The target is a TRCF domain-containing protein from unclassified Lachnospiraceae.

Target sequence: MRDLEIRGAGNLLGQAQSGHMEAVGYDLYCKMLNEAVLRLKGELKDEDEFDTTLDLDINAFIPSTYVYNEYQKLELYKRISSIESKDEMEDMTDELIDRFGEMPKAVYNLLYVAYLKSLAHHAYMTDVKQKGEKVSFEMKPDAAVDVEKIPVVLEEYKRELSFQAGKNPTFVLDLSKTKKVKQLEKIEHCVNLLNSLIIR

Starting nanobody, numbered sequentially along the chain: EVQLVESGGGLVQTGDSLRLSCAASGSAFSLNSMAWFRQAPGKQRELVARVNSEGGTKYADFAKVRFTISRDTAKQTVYLQMSSLRPEDTAVYYCAVLLGPQYYWGQGTQVTVSS

A model of the two together, with the target as the first chain:
């Protein structure tokens, strides 16, 4: 009964196996907790009642060499999974540097993925999945997408973004010419641009 | 790509004020958070203050009363106004820009507060 897959082959480097399976149980726990808190505050809206799955090909975890204490590590995963804004991501970055020093790449990736998940959810995306060098952004069937703006968005990305019409509108971003270190920024920019298509 | 140049450091006496400046060039300065950190001898680099692209600020506890961070988007410059300086404020002060969860650092400017 594994409902969530955080890793997305992100720990594929062949030598790092630590921290890998905590993500399945922990991610589900954090999702349930966050939803319960929002319902108690009366802040959960219709757009928040669907799930967004990110499945990117990156290593995103907290190494034991960075955070040794198991309870601290679990608490950090919980807080990182609750990131919903750029300010919250930046606040967590400052705390980690202050407490543990310079962040390893896997922790940087974890913060960014948590932020990207919140952006994708706000853009009515149900799935953001990477296969090789392509990332698909699948939107809810009932998302109110401004069809007339689609050609403008595609032209901005030229050959790197394509659209697949259908019940679930899907955009496909080609990262083959994007350097590895820039790929998360490119994905973020793409999510924000696709969000601009949403009629609110 | 992003270059940060700090200025305004120096030797001052307890109780003095000092204004640090950091000129940024390159990438979209106005879209990113800027920060000041400091590093005293033998200690880890610690946050002093951060200002986001919309002017929102965050301060370390030691800085909340005595220091003010601000930015001038037209000049692509971030400032740290320090008042009521104490010997424990002696450190190298670093300007930084935050791109995602990654800081990029300037060269640092020395601030020395004599008793």
């Amino acid at each position: 009964m594994r409902d969530l897959e955080i890793r997305g082959a992100g720990n594929l480097l062949g030598q790092a196996q630590s921290g890998h399976m905590e993500a399945v149980g922990y991610d589900l726990y954090c999702k349930m907790l966050n939803e319960a808190v929002l319902r108690l505050k009366g802040e959960l809206k219709d757009e928040d009642e669907f799930d967004t799955t990110l499945d990117l090909d990156i290593n995103a975890f907290i190494p034991s060499t960075y955070v040794y204490n198991e309870y601290q590590k679990l608490e950090l995963y919980k807080r990182i999974s609750s990131i919903e804004s750029k300010d919250e991501m930046e606040d967590m970055t400052d705390e980690l540097i202050d407490r543990f020093g310079e962040m390893p790449k896997a922790v940087y990736n974890l913060l960014y993925v948590a932020y990207l998940k919140s952006l994708a959810h706000h853009a009515y995306m149900t799935d953001v999945k990477q296969k090789g060098e392509k990332v698909s952004f699948e939107m809810k069937p009932d998302a109110a997408v401004d069809v007339e703006k689609i050609p403008v968005v595609l032209e901005e990305y030229k050959r790197e973004l394509s659209f697949q019409a259908g019940k679930n509108p899907t955009f496909v971003l080609d990262l083959s010419k994007t350097k590895k270190v820039k790929q998360l920024e490119k994905i973020e920019h793409c999510v924000n641009l696709l969000n601009s298509l949403i009629i609110r | 790509e992003v270059q940060l140049v700090e200025s305004g450091g120096g030797l001052v006496q307890t109780g003095d004020s000092l204004r640090l400046s950091c000129a940024a060039s390159g990438s979209a300065f106005s879209l990113n958070s800027m920060a000041w950190f400091r590093q005293a001898p033998g200690k880890q680099r610690e946050l002093v203050a951060r200002v986001n692209s919309e002017g929102g600020t965050k301060y370390a506890d030691f800085a909340k009363v005595r220091f003010t961070i601000s930015r001038d988007t037209a000049k692509q410059t971030v400032y740290l106004q320090m008042s009521s300086l104490r010997p424990e404020d002696t450190a190298v002060y670093y300007c930084a820009v935050l791109l995602g969860p990654q800081y990029y650092w300037g060269q640092g400017t020395q601030v020395t507060v004599s008793s």

All structures and effects described here are computed predictions, not measurements.

Q: What does G100K, in the binder's CDR3, do?

A: It is predicted to diminish binding sharply. Gly100 only grazes the target's Met89 and Tyr112, and with lysine there the mutant has no reliable pose, so contacts cannot explain the loss.

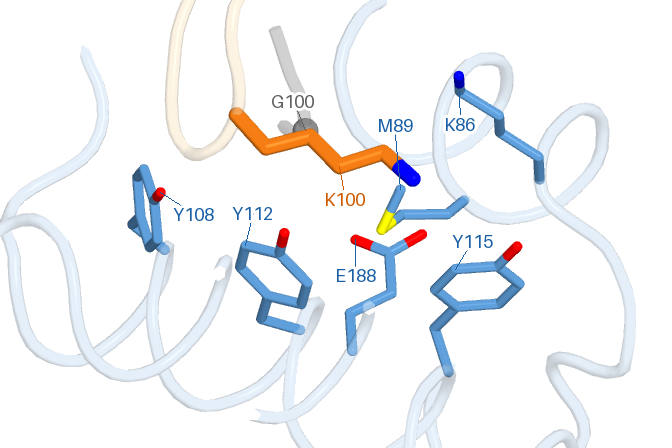
G100K laid onto the parent's pose, with the old side chain gray, the new one orange, and target residues including Met89, Tyr112 and Glu188 blue. Here and below, any dashes link polar atoms that lie close in one sampled model; the discussion ignores those that don't recur across predictions.

Q: How does the neighboring substitution P101V fare?

A: The mutant is a far poorer predicted binder. Pro101 nestles against the target's Met89, Thr93, Tyr108, Leu111 and Tyr112, whereas valine yields no dependable complex. This arrangement of the loop may need proline's compact, rigid ring.

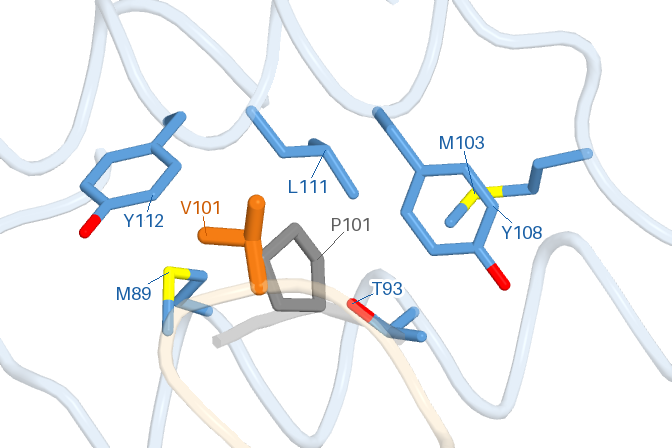
P101V with target Met89, Thr93, Tyr108, Leu111 and Tyr112.

Q: What if CDR3 takes L98Q and Y103H together?

A: Predicted binding weakens greatly. In the parent sequence, Leu98 rests on the target's Glu90, while Tyr103 lies along Thr93, Asp94 and Ile97 and hydrogen-bonds to Asp94. The mutant cannot be placed with confidence, and neither substitution can be blamed individually.

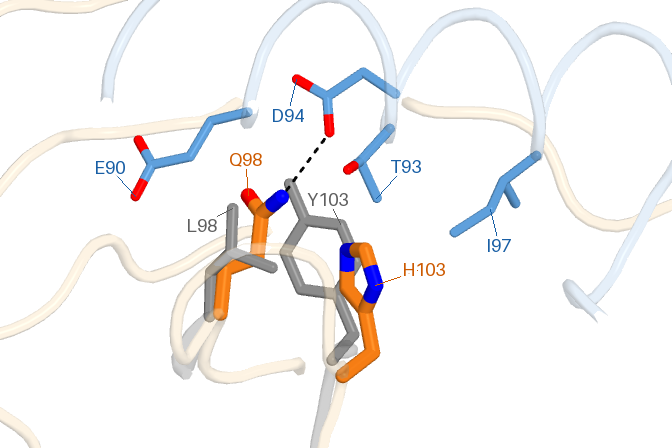
L98Q and Y103H with target Glu90, Thr93, Asp94 and Ile97.

Q: And Y103N alone?

A: This is predicted to boost binding, and the mutant becomes the parent sequence. Asn103 gives up tyrosine's contacts and meets the target's Tyr108. The binder's Phe37 and Lys58 now reach target Asp94, and its Leu47 backbone bonds to Asp98, although Arg50 loses its salt bridge to Asp91. Pro101 leaves the target's Met89 and Leu111, so the smaller residue seems to let the interface resettle.

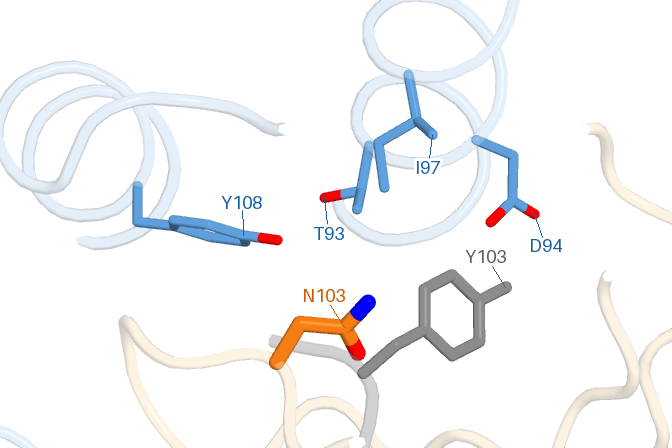
Y103N with target Thr93, Asp94, Ile97 and Tyr108.

Q: What comes of pairing R50H in CDR2 with P101I in CDR3?

A: The pair is predicted to bind much worse, with no trustworthy pose. Arg50 had leaned on the target's Glu90 and formed a salt bridge with Asp94. Pro101 had bonded through its backbone to Lys105 and touched Tyr108, Asn109, Tyr112 and Leu184. Short, mostly neutral histidine may suit the acidic helix poorly, but the substitutions are not separated here.

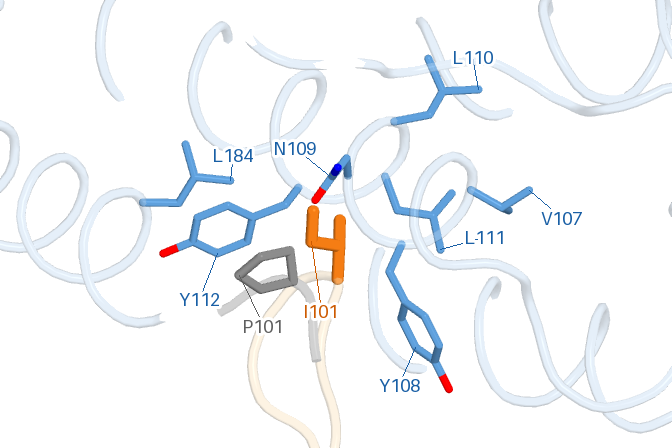
P101I laid onto the parent's pose, near target Tyr108, Asn109, Tyr112 and Leu184.

Q: What is the effect of L99N in CDR3?

A: It is predicted to weaken binding. Leu99 only brushes the target's Glu185, and asparagine hydrogen-bonds to it. The binder's Arg50 also regains target Asp91, but Phe37 and Lys58 lose Asp94, and Leu47 loses Asp98. The gains apparently do not cover those losses.

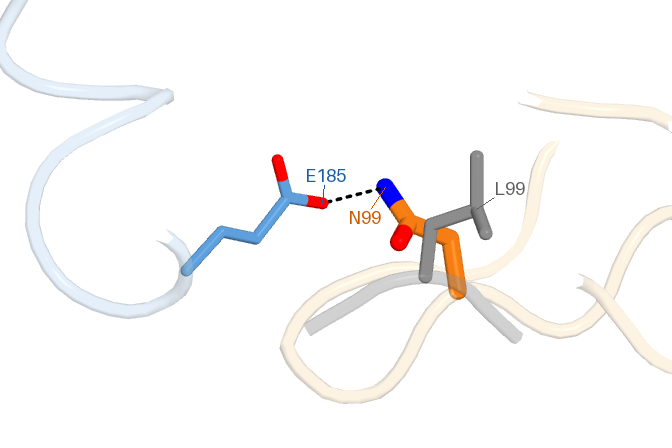
L99N with target Glu185.

Q: How does P101V behave with Asn103 in place?

A: It is predicted to bind worse than the parent sequence. Val101 touches the target's Lys105, Tyr112 and Leu184, but lacks proline's backbone hydrogen bond to Lys105 and its packing on Tyr108 and Asn109, which may account for the drop.

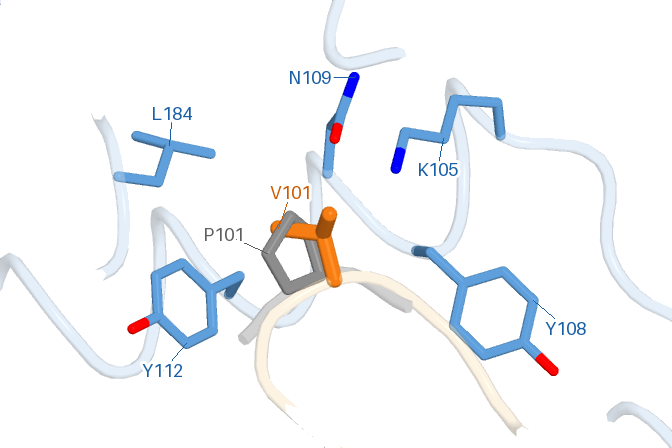
P101V with target Lys105, Tyr108, Asn109, Tyr112 and Leu184.

Q: What about P101T with N103Q, both in CDR3?

A: Predicted binding is essentially unchanged, and the parent sequence stays. Thr101 keeps the backbone bond to the target's Lys105, adds a side-chain bond to it, and still meets Tyr108 and Tyr112. Gln103 touches Tyr108 as asparagine did. The binder's Leu98 loses target Met89 and Glu90, so gains and losses may cancel.

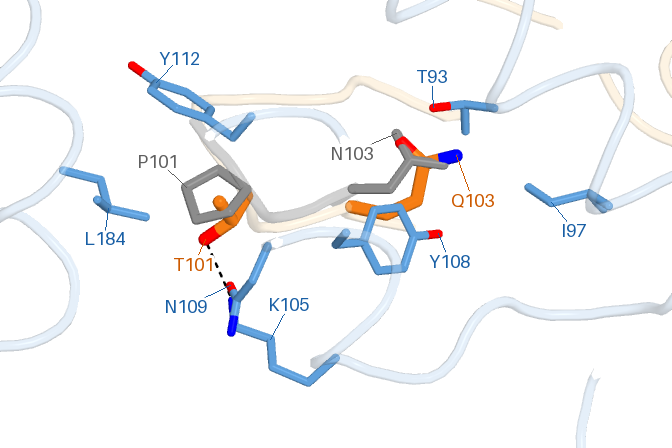
P101T and N103Q with target residues including Lys105, Tyr108 and Tyr112.

Q: What happens with N52S in CDR2 and L98V in CDR3?

A: Together they are predicted to diminish binding severely. Asn52 has only a faint contact with the target's Asp87, and serine has no consistent one. Leu98 packs against target Met89, Glu90 and Tyr108, while the shorter valine merely skims Thr93. That lost packing is the likelier cause, though neither substitution is tested alone.

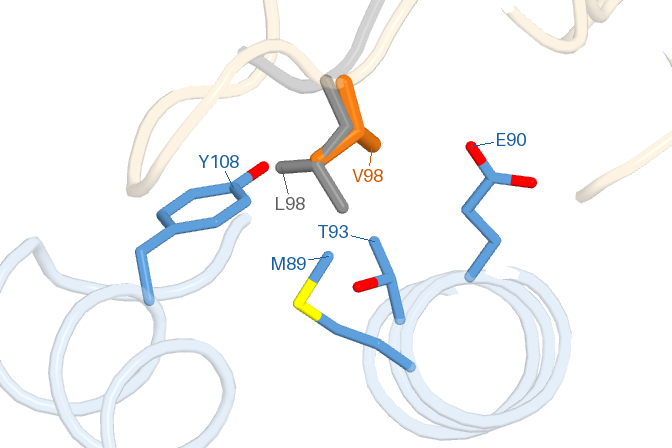
L98V with target Met89, Glu90, Thr93 and Tyr108.

Q: How does G100V compare with the parent sequence?

A: It is a poorer predicted binder. Gly100 lightly touches the target's Tyr112 and Glu185, but valine finds no lasting partner and the pose shifts. The binder's Phe37, Leu47 and Leu98 lose contacts, and although Arg50 regains target Asp91, Glu46 approaches the like-charged Asp98. A branched side chain may sit awkwardly here.

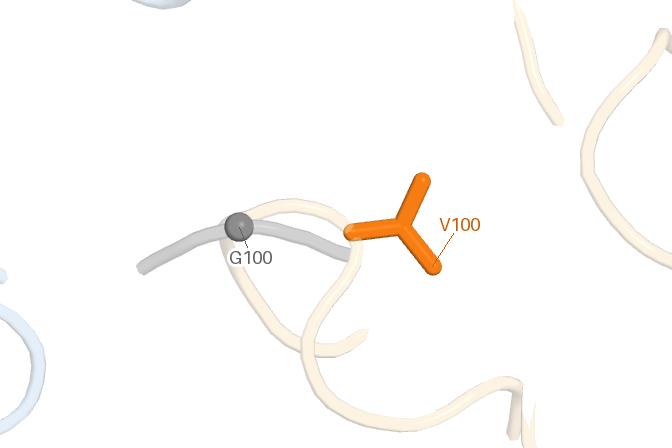
G100V, with the old binder laid onto the new pose and no target residue near enough to draw.

Q: What do L98Y and G100K do in combination?

A: They are predicted to strengthen binding, and both enter the parent sequence. Tyr98 keeps leucine's contact with the target's Glu90 and trades Met89 and Tyr108 for packing and a hydrogen bond at Asp94. Lys100 reaches where glycine could not, lying on target Tyr112 and forming a salt bridge with Glu188, despite the nearby positive Lys86. Elsewhere, the binder's Arg50 regains Asp91 while Lys58 loses Asp94. G100K fared badly in the starting design, so its effect seems to depend on the surrounding loop.

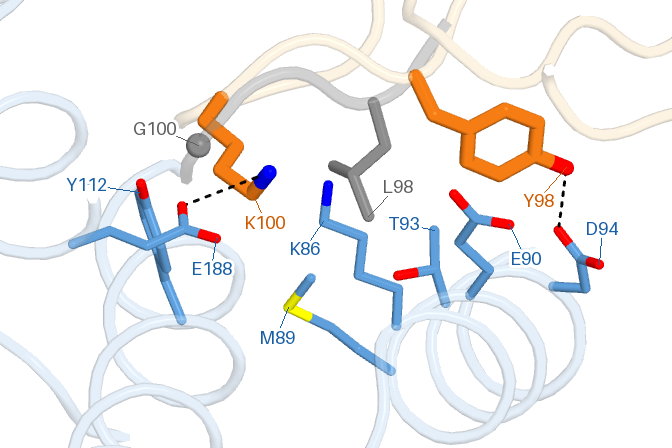
L98Y and G100K with target residues including Glu90, Asp94, Tyr112 and Glu188.

Q: What follows from Y98R?

A: Predicted binding is much weaker. Arg98 forms a salt bridge with the target's Asp94 and touches Thr93, but loses tyrosine's packing on Glu90 and Asp94. The binder's Gln44 also lets go of target Asp98 and Gly101. Even on this acidic helix, a broad ring appears to be worth more than another positive charge.

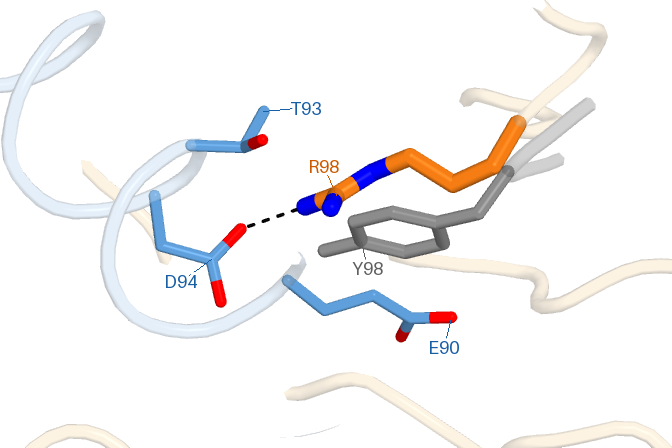
Y98R with target Glu90, Thr93 and Asp94.

Q: And K100A?

A: This mutant is predicted to bind worse. Alanine still touches the target's Tyr112 and avoids the like charge of Lys86, but the salt bridge with Glu188 is gone. That suggests the bridge outweighs the repulsion, and it shows that lysine contributes to predicted binding in this parent sequence.

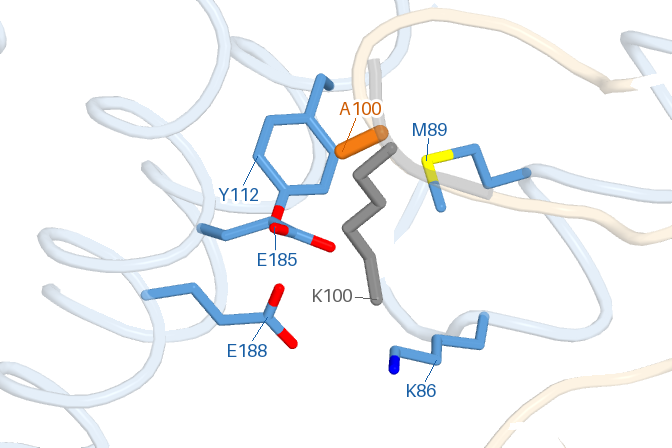
K100A with target residues including Lys86, Tyr112 and Glu188.

Q: What does P101I do as a single substitution?

A: It is predicted to boost binding and is carried forward. In this parent sequence, Pro101 packs only against the target's Lys105. Ile101 makes a backbone hydrogen bond to that residue and packs on Tyr112 and Glu185. The binder's Lys100 gains target Met89 and Tyr115, and its Leu31 backbone bonds to Lys86. Isoleucine probably fills space that proline leaves open in this version of the loop. Its earlier pairing with R50H involved a different CDR3, so Arg50 cannot be singled out for that result.

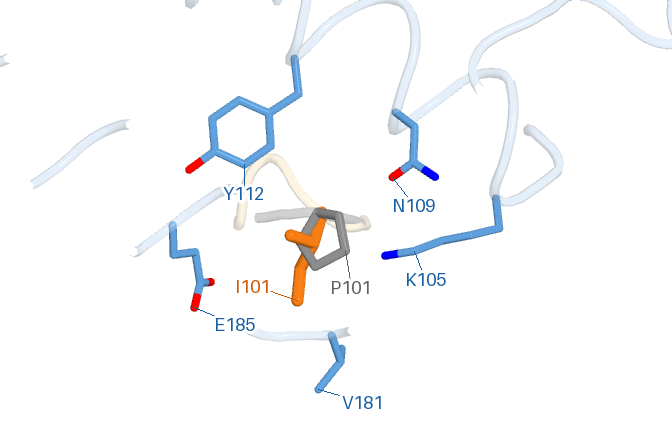
P101I with target residues including Lys105, Tyr112 and Glu185.

Q: How does S33L, in CDR1, turn out?

A: It is a far poorer predicted binder, and no convincing pose emerges. Ser33 hydrogen-bonds to the target's Glu90. Leucine cannot make that bond with its side chain, and it may crowd the carboxylate with nonpolar bulk.

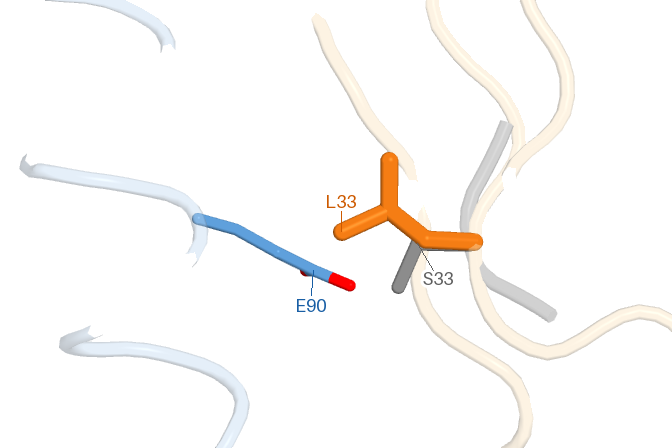
S33L laid onto the parent's pose, beside target Glu90.

Q: What does N103S in CDR3 bring?

A: It is predicted to weaken binding. Serine keeps asparagine's packing and backbone bond with the target's Tyr108, and adds a side-chain bond to it. The binder's Lys58 regains target Asp94, while Gln44 loses Gly101. The contacts look favorable on balance and do not explain the decline.

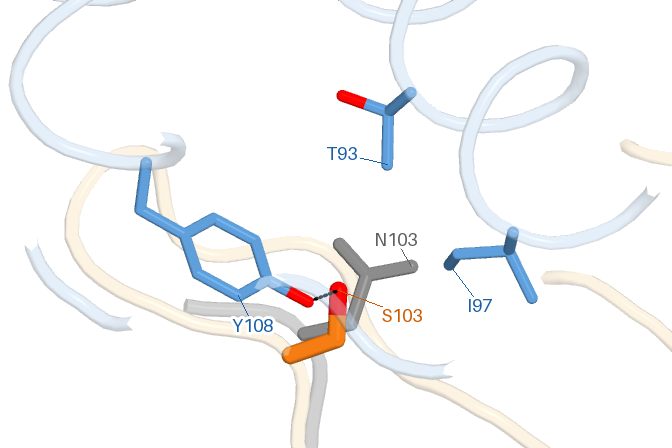
N103S with target Thr93, Ile97 and Tyr108.

Q: What is the effect of Q102L, next door in CDR3?

A: Predicted binding diminishes steeply. Leucine packs on the target's Tyr108 as glutamine does, but the binder's Lys100 loses target Tyr115 and Gln44 loses Gly101. Glutamine may help position the loop, though these modest changes hardly explain so large a drop.

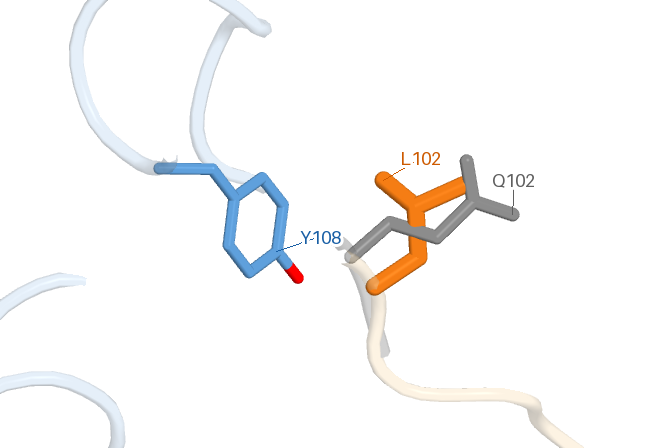
Q102L with target Tyr108.

The best design carries L98Y, G100K, P101I and Y103N. It is predicted to bind far better than the starting nanobody, with a confidently modelled interface.

Final sequence: EVQLVESGGGLVQTGDSLRLSCAASGSAFSLNSMAWFRQAPGKQRELVARVNSEGGTKYADFAKVRFTISRDTAKQTVYLQMSSLRPEDTAVYYCAVYLKIQNYWGQGTQVTVSS

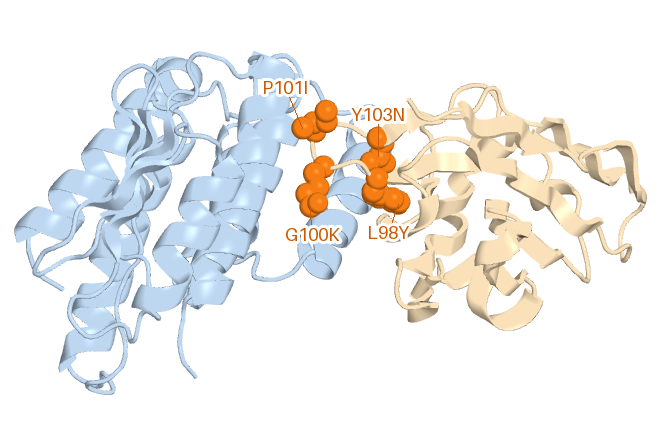
The whole final complex, with the target pale blue, the binder pale orange, and side chains that differ from the start as orange spheres.

Along the target's acidic helix, the predictions favor a small hydrogen-bonding residue at binder position 33, facing Glu90, and an aromatic ring with a hydroxyl at 98, lying on Glu90 and Asp94. The binder's positive Arg50 pairs with Glu90, Asp91 and Asp94, and its Lys58 with Asp91, though neither is tested alone. Framework residues Gln44, Leu47 and Trp105 extend the interface over the target's Asp94 to Glu102.

Around the target's tyrosines, the predictions favor a long, positive side chain at binder position 100, crossing Tyr112 and Tyr115 to Glu188. They also favor isoleucine at 101, against Tyr112 and Glu185, and the amides Gln102 and Asn103 beside Tyr108. These preferences depend on context, since the gains at 100 and 101 appear only alongside other CDR3 substitutions.

The predictions argue against leucine at binder positions 33 and 102, arginine at 98, asparagine at 99, alanine at 100, valine at 100 or 101, and serine at 103. An added hydrogen bond or salt bridge is not enough on its own, and several mutants that gain one are poorer predicted binders.